The binder covered a surface of ribosomal protein uL23 from Caldivirga maquilingensis where an exposed strand ran into a helix bearing charged side chains, beside a hydrophobic patch formed partly by the target's C-terminal end. The binder was a 92-residue miniprotein, and each trial made one or more swaps in the best design so far, called the incumbent. All structures and outcomes were computed, and none was measured in an experiment.

Target sequence: MSTQPIITRFVLTEKAIRLAEKENTLTIVVPRSVNKKVIKDYVEKAYKVKVIDVRTLITMEGEKKAYVRLSSENNAIELLTNLGLL

Starting binder sequence: QPYKVEYGDGPGYALFMLNFKARFLREKLEGKGFPPELFRKLRAFERKARRLRREVERIRALRGERRAVERAIVADARREFRAILEEARAAQ

Computed backbone of the complex, before any changes:
Amino acid sequence: MSTQPIITRFVLTEKAIRLAEKENTLTIVVPRSVNKKVIKDYVEKAYKVKVIDVRTLITMEGEKKAYVRLSSENNAIELLTNLGLL
Amino acid sequence: QPYKVEYGDGPGYALFMLNFKARFLREKLEGKGFPPELFRKLRAFERKARRLRREVERIRALRGERRAVERAIVADARREFRAILEEARAAQ
């Protein structure tokens, strides 16, 4: 089993920050081959949170962007702050 | 830091981020006995960052030689927020 993390990068543009604040939703980029179930399981295990929804789209660059909505028991902004990203 | 991050760019984003961080800090400190003067400084900074962002966005419509001015505005705002943050840390 690979130990490589599935998250290519976190997205913290203005839109992504607003999603995190207003909709408790993380925006991340993952490899195109990674599906929603893998994303949910990874995020829940890696960050000790509960994920209630994952939506994905393929960008024009061929990358998969994922919107990961956390349960109200968790705070996306706090998570990002604890990771040192904010 | 092991994470790659895609941030926004430009002085408008920088001022958005400063406003957001100040607001989030103010909310985080609420109800924990921090001095009222600290909250007044944070609210004033939030208003200032919003105003400065509007000014920067107007300036950017006038292209060209504005970048140095925009960088100076952001640099000053960052110094001001850092001072408030240090004050908050000292109050713990």

At the start, the binder's N-terminal loop lay along the target strand, with K4 and E6 making backbone hydrogen bonds to it. The binder's first helix laid Y13, F16, M17, F20 and F24 across a surface that included target E14, I17, I77 and L86. Salt bridges joined binder R23 to target E21 and binder R53, in the second helix, to target E14.

Trial 1 combined Y3M, Y7I and G8S in the N-terminal loop and was predicted to weaken binding. Binder Y3 had rested against target F10, L83 and L85, while Y7 had touched target L12 and hydrogen-bonded to the L85 backbone. G8 had only grazed the target. Losing the aromatic rings may have loosened the loop, but the variant could not be placed reliably, and the starting design remained the incumbent.

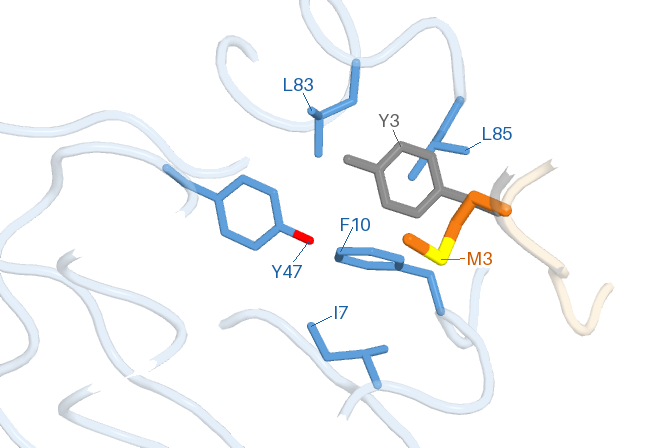
Y3M near target F10, Y47, L83 and L85, with the old side chain in gray, the new one in orange and target residues in blue. Only one of the repeated predictions is pictured each time, with dashes for its possible hydrogen bonds; the description keeps to bonds found in a majority of the models.

In trial 2, E6L, F16S and F24N gave what was expected to be a much weaker binder. Binder E6 had formed a salt bridge with target R9, F16 had covered target E14, I17 and R18, and F24 had met target I77 and E78. No dependable model of the complex emerged. A charge pair and substantial nonpolar surface were removed together, so their costs could not be separated.

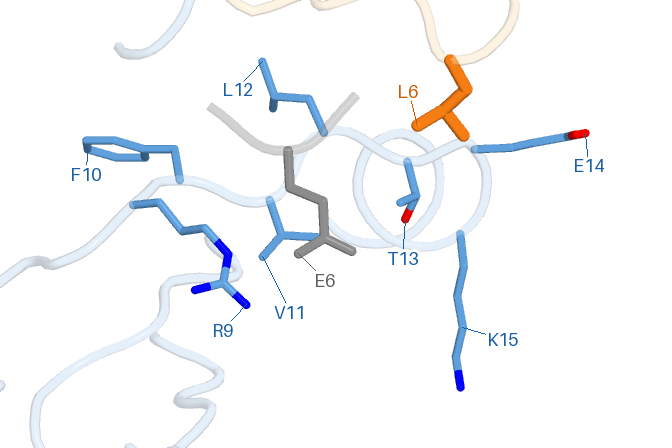
E6L beside target R9, F10, V11 and L12, with the variant superimposed on the earlier design's pose.

Trial 3 made the single swap F24L in the first helix, which was predicted to strengthen binding. Leucine kept the contact with target I77 and gave up E78, while binder F20 gained target L86. Elsewhere, binder Y7 lost its hydrogen bond, and F16 and M17 drew away from target R18 and L86, respectively. The smaller hydrophobic side chain may have let the helix settle better, although the contacts alone did not show a clear gain. This variant became the incumbent.

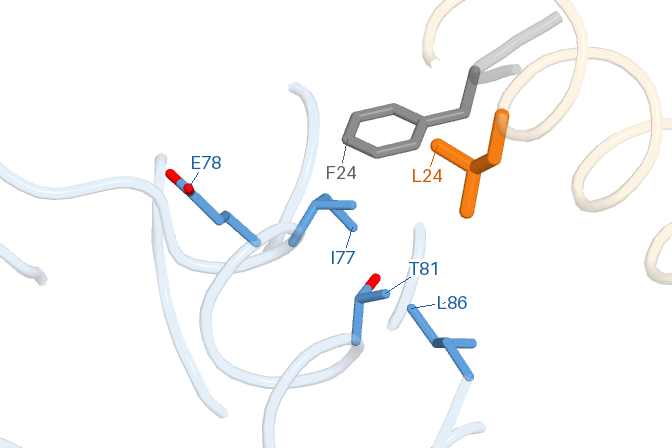
F24L with target I77, E78, T81 and L86.

Y13I, in trial 4, was predicted to weaken binding greatly. Near the start of the first helix, the tyrosine had lain against target T13 and E14 and hydrogen-bonded to the L12 backbone. Isoleucine, short and branched, has no polar side-chain group and perhaps suited this site poorly, though its own contacts could not be determined.

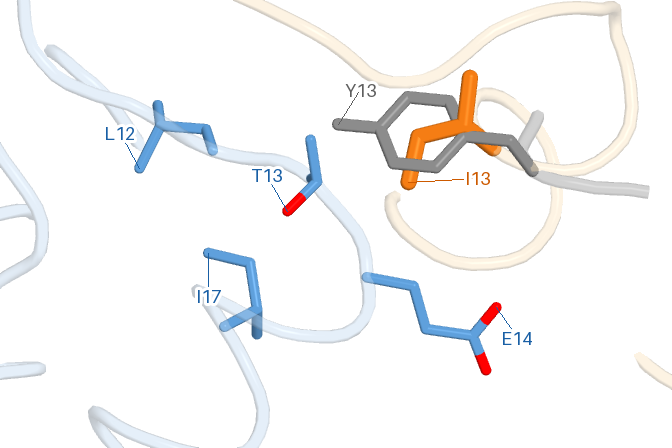
Y13I beside target L12, T13, E14 and I17.

Trial 5 tested R53W and left predicted binding essentially unchanged. The arginine had paired with target E14 but also sat near the positive charge of target R18. Tryptophan only brushed both, and binder F16 regained its contact with target R18. Removing an attraction and a repulsion together may have roughly balanced out. The incumbent kept R53.

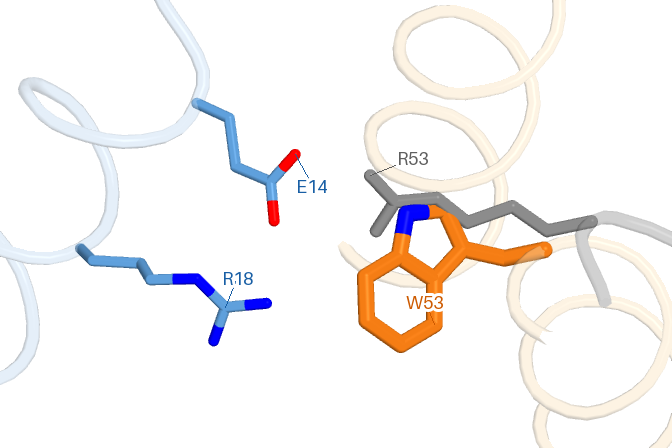
R53W opposite target E14 and R18.

Trial 6 paired K21L with R53K, and the result was expected to be a stronger binder. In the first helix, K21 had touched target L86, whereas L21 made no lasting contact. Binder K53, like the arginine, bridged to target E14 and lay near R18. Binder F16 and F20 gained contacts with target R18 and E21, respectively, although binder E57 came close to the like charge of target E14. Better seating of the aromatic rings was a plausible cause, but neither swap could be credited alone. Both were carried forward.

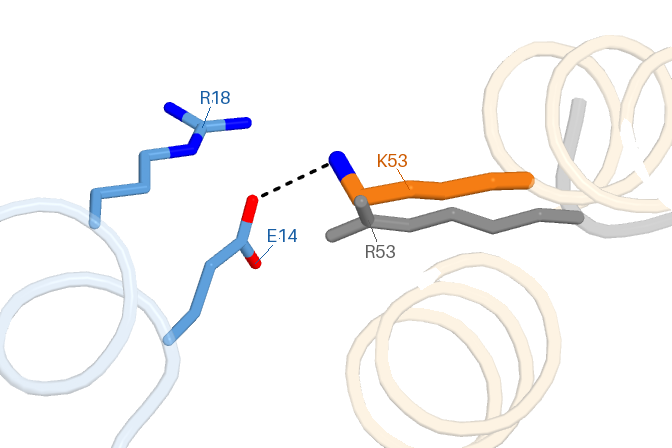
R53K with target E14 and R18.

In trial 7, K4Q and F16N were predicted to weaken binding sharply. Binder K4 had leaned on target R9 and paired its backbone with target F10, and F16 had spanned target E14, I17 and R18. Glutamine can make the same backbone bonds, whereas asparagine cannot replace a broad nonpolar ring. That made F16N the likelier cause, though the variant had no reliable placement to support the inference.

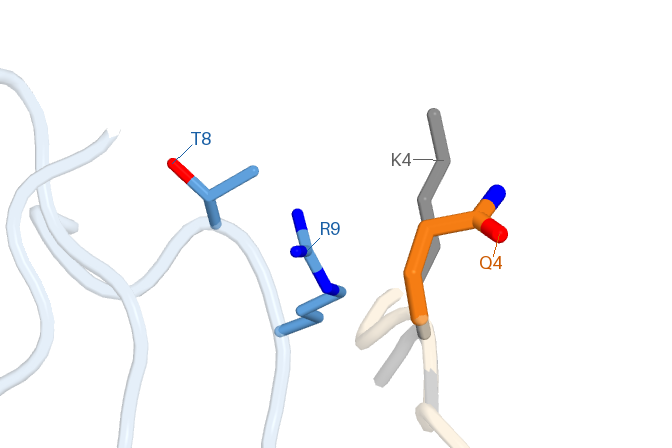
K4Q next to target T8 and R9.

Trial 8, D9E, made no appreciable difference to predicted binding. Neither acid at this loop position held a contact with the target, so the extra methylene presumably had little to act on. The swap was not kept.

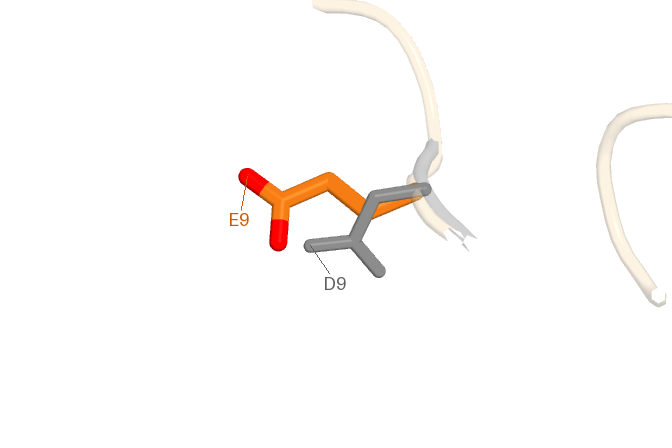
D9E, with no target residue near enough to be drawn.

A much weaker binder was expected from trial 9, which combined K4Y, F16H and K53R. The bound arrangement was too uncertain to supply new contacts. Arginine had already served at position 53 in earlier incumbents, so suspicion fell more on the bulky tyrosine beside target R9 and on the smaller, more polar histidine where binder F16 had covered target I17.

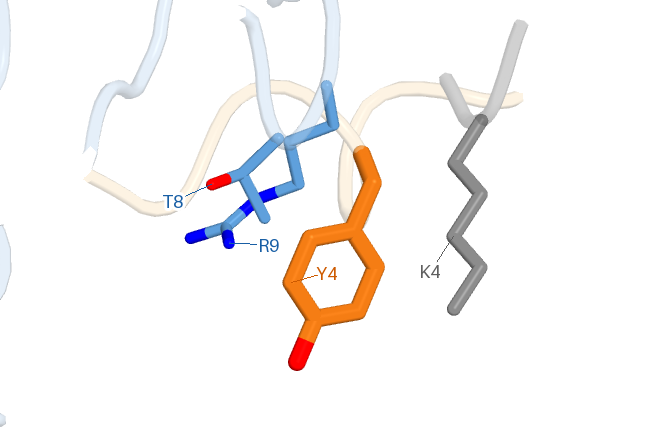
K4Y near target T8 and R9, with the variant overlaid on the earlier design's pose.

Trial 10 introduced V5I, Y13G and F20M, which together were predicted to weaken binding severely. Binder V5 had touched target L12, Y13 had lain along target L12 to E14, and F20 had reached target I17, E21, I77 and L86. Glycine removes the side chain and tends to destabilize helices, while methionine replaces a rigid ring with a flexible chain. Either could have contributed, but no trustworthy complex was obtained.

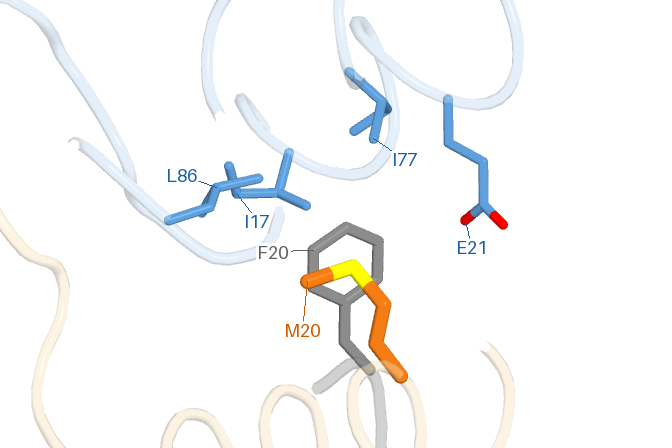
F20M among target I17, E21, I77 and L86.

With Y13Q alone, the design in trial 11 was expected to be a far weaker binder. Glutamine kept the hydrogen bond to the target L12 backbone and added another to the E14 backbone. It still touched target T13 but lost the ring's packing against L12 and E14, and binder M17 lost target I17. The added hydrogen bonding apparently did not repay the lost packing.

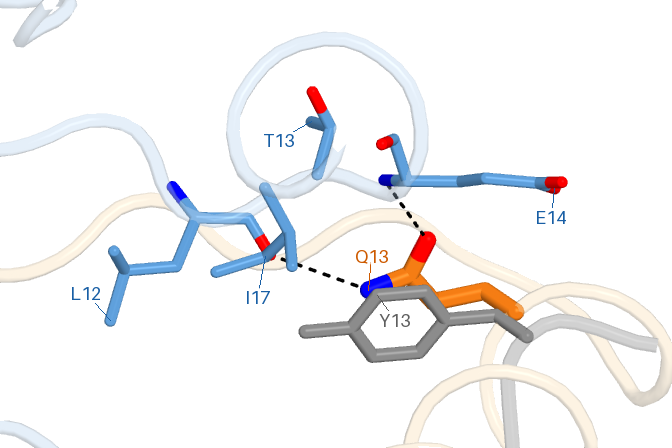
Y13Q with target L12, T13, E14 and I17.

Trial 12 joined Y3V to F20K and was predicted to weaken binding by a wide margin. Valine retained target F10 and L85 but not Y47, which the incumbent's tyrosine had reached. Binder K20 formed a salt bridge with target E21, yet it approached the like charge of target R18 and gave up I17, I77 and L86. The new ion pair seemed a poor exchange for those hydrophobic contacts.

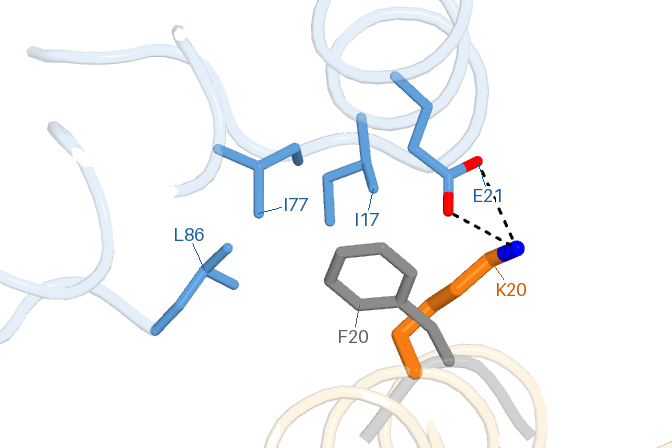
F20K beside target I17, E21, I77 and L86.

Trial 13 repeated Y3V alongside F20D and was also predicted to weaken binding, though less severely. Aspartate lost all of the ring's packing and sat near negatively charged target E21. Binder V3 behaved as before, V5 and Y7 recovered contacts with target L85, and Y13 stopped packing against target L12. Since trials 12 and 13 differed only at position 20, the comparison showed that a residue making a salt bridge could fare worse than one making none. The incumbent retained Y3 and F20.

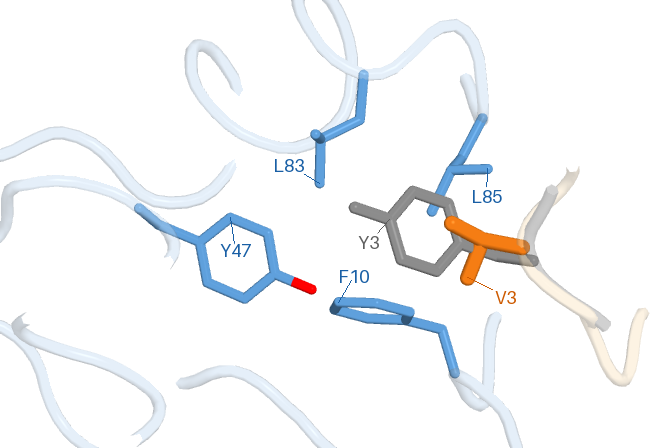
Y3V near target F10, Y47, L83 and L85.

In trial 14, Y13E and F16W produced what was expected to be a much weaker binder. Binder E13 hydrogen-bonded to the backbone of target E14 instead of L12, bringing like charges together. W16 kept the phenylalanine's partners and added a hydrogen bond to target E14. However, binder K53 lost both its bridge to target E14 and its proximity to R18, and binder F20 lost target E21. The larger ring and new charge may have disturbed the arrangement around target E14.

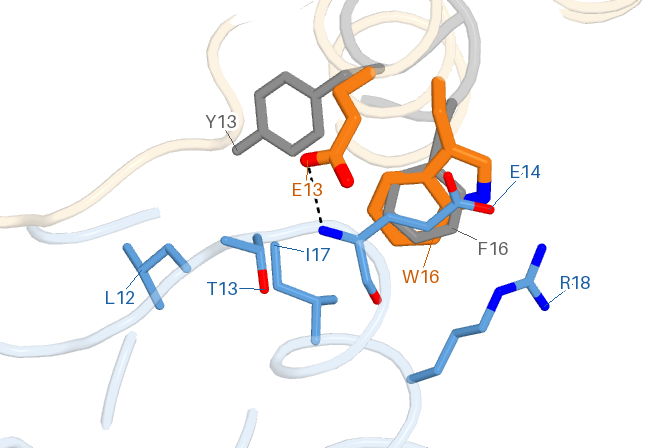
Y13E and F16W with target L12, T13, E14, I17 and R18.

Y3F, E6L and K53R, tested in trial 15, were predicted to weaken binding greatly. The model gave no secure position for this variant. Y3F and K53R were chemically conservative, whereas leucine could not replace the salt bridge from binder E6 to target R9. E6L was therefore a reasonable suspect, here and in trial 2, although neither trial isolated it.

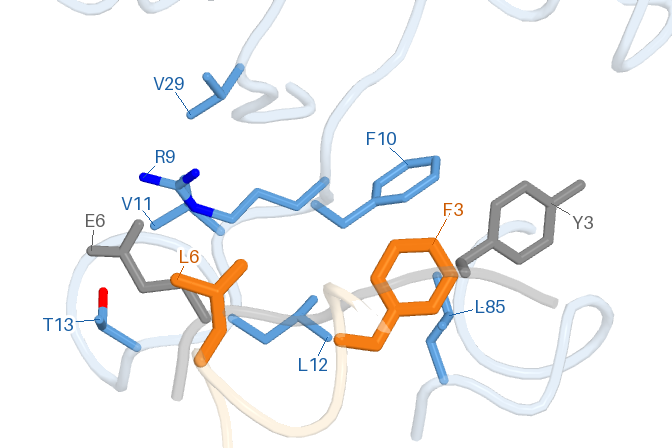
E6L and Y3F along target R9, F10, V11, L12 and L85.

Trial 16 combined Y13E, A61G and E65D and was predicted to strengthen binding. Binder E13 again traded the tyrosine's contacts with target L12 and T13 for a backbone hydrogen bond to target E14, lying against it despite their like charges. This time binder K53 kept its salt bridge, and L21 gained target L86. Binder positions 61, in a loop, and 65, in the third helix, had no persistent target contact before or after. The contrast with trial 14 could have reflected keeping F16 or an indirect effect of these swaps, and the contacts did not settle which. All three swaps entered the incumbent.

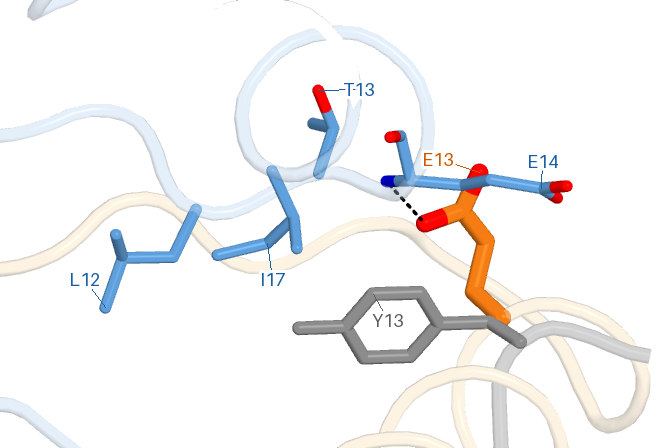
Y13E beside target L12, T13, E14 and I17.

Trial 17 placed Y7W and G8S in the N-terminal loop, and a far weaker binder was expected. Tryptophan touched target L12 as tyrosine had, and serine, like glycine, only skimmed the target. These contacts did not explain the loss. Glycine permits backbone angles that are difficult for other residues, so G8S may have strained the loop both here and in trial 1.

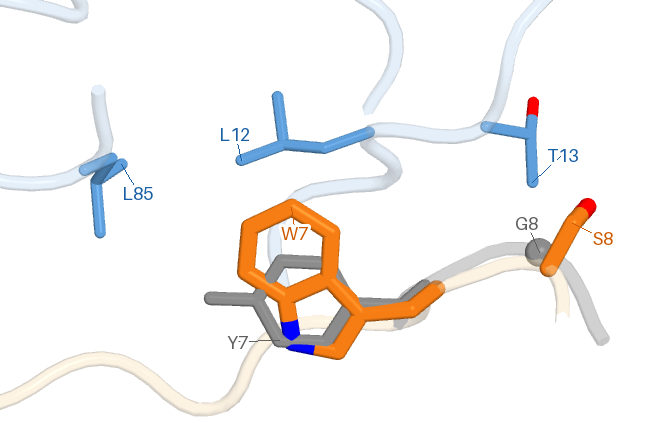
Y7W and G8S near target L12, T13 and L85.

In trial 18, Y3E, E13N and F16E were predicted to weaken binding severely. Binder Y3 had covered target F10, L83 and L85, E13 had engaged target E14, and F16 had lain over target I17 and its neighbors. The new contacts could not be assigned, but putting carboxylates where rings had met nonpolar surface was probably costly.

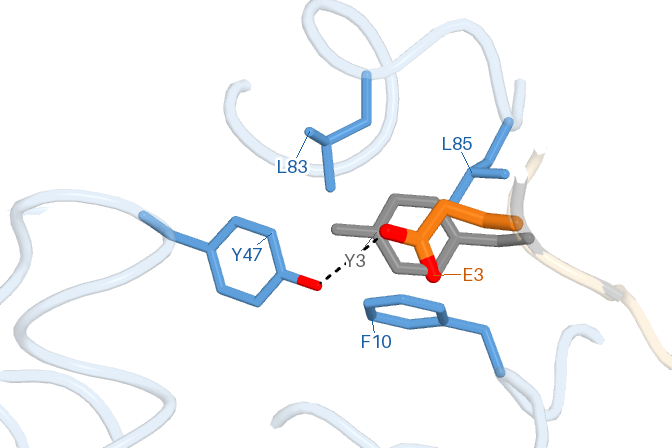
Y3E with target F10, Y47, L83 and L85.

The best design overall was that of trial 16, which was expected to be a much stronger binder than the start. It carried Y13E, K21L, F24L, R53K, A61G and E65D.

Final binder sequence: QPYKVEYGDGPGEALFMLNFLARLLREKLEGKGFPPELFRKLRAFERKARRLKREVERIRGLRGDRRAVERAIVADARREFRAILEEARAAQ

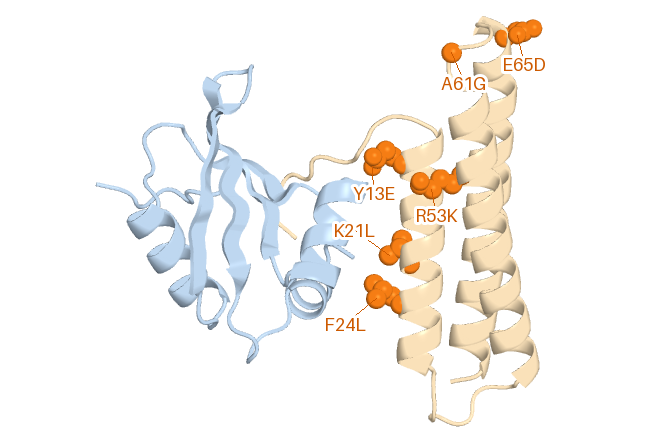
The final complex, with the target in pale blue, the binder in pale orange and the side chains that differ from the start as orange spheres.

Against this target, the predictions favored a binder loop paired with the target strand through the backbones of K4 and E6, with an acid at position 6 facing target R9. They also favored aromatic Y3 over target F10 and L85, V5 and Y7 against target L12, and glycine at position 8. In the first helix, they favored phenylalanine at 16 and 20, flanking target I17, and leucine over phenylalanine at 24, against target I77. Among these preferences, only the last was isolated by a single swap. Binder M17 and L21 completed the hydrophobic face, while R23 and K53 met target E21 and E14, although position 53 tolerated the loss of its charge.

Binder position 13 depended on context: tyrosine was far preferable to isoleucine or glutamine, and glutamate did well only with F16 retained and A61G and E65D alongside. The predictions argued against designs with polar or charged replacements at 16 and 20, against removing the ring at 3 or the acid at 6, and against assuming that a new hydrogen bond or salt bridge would make up for lost hydrophobic packing.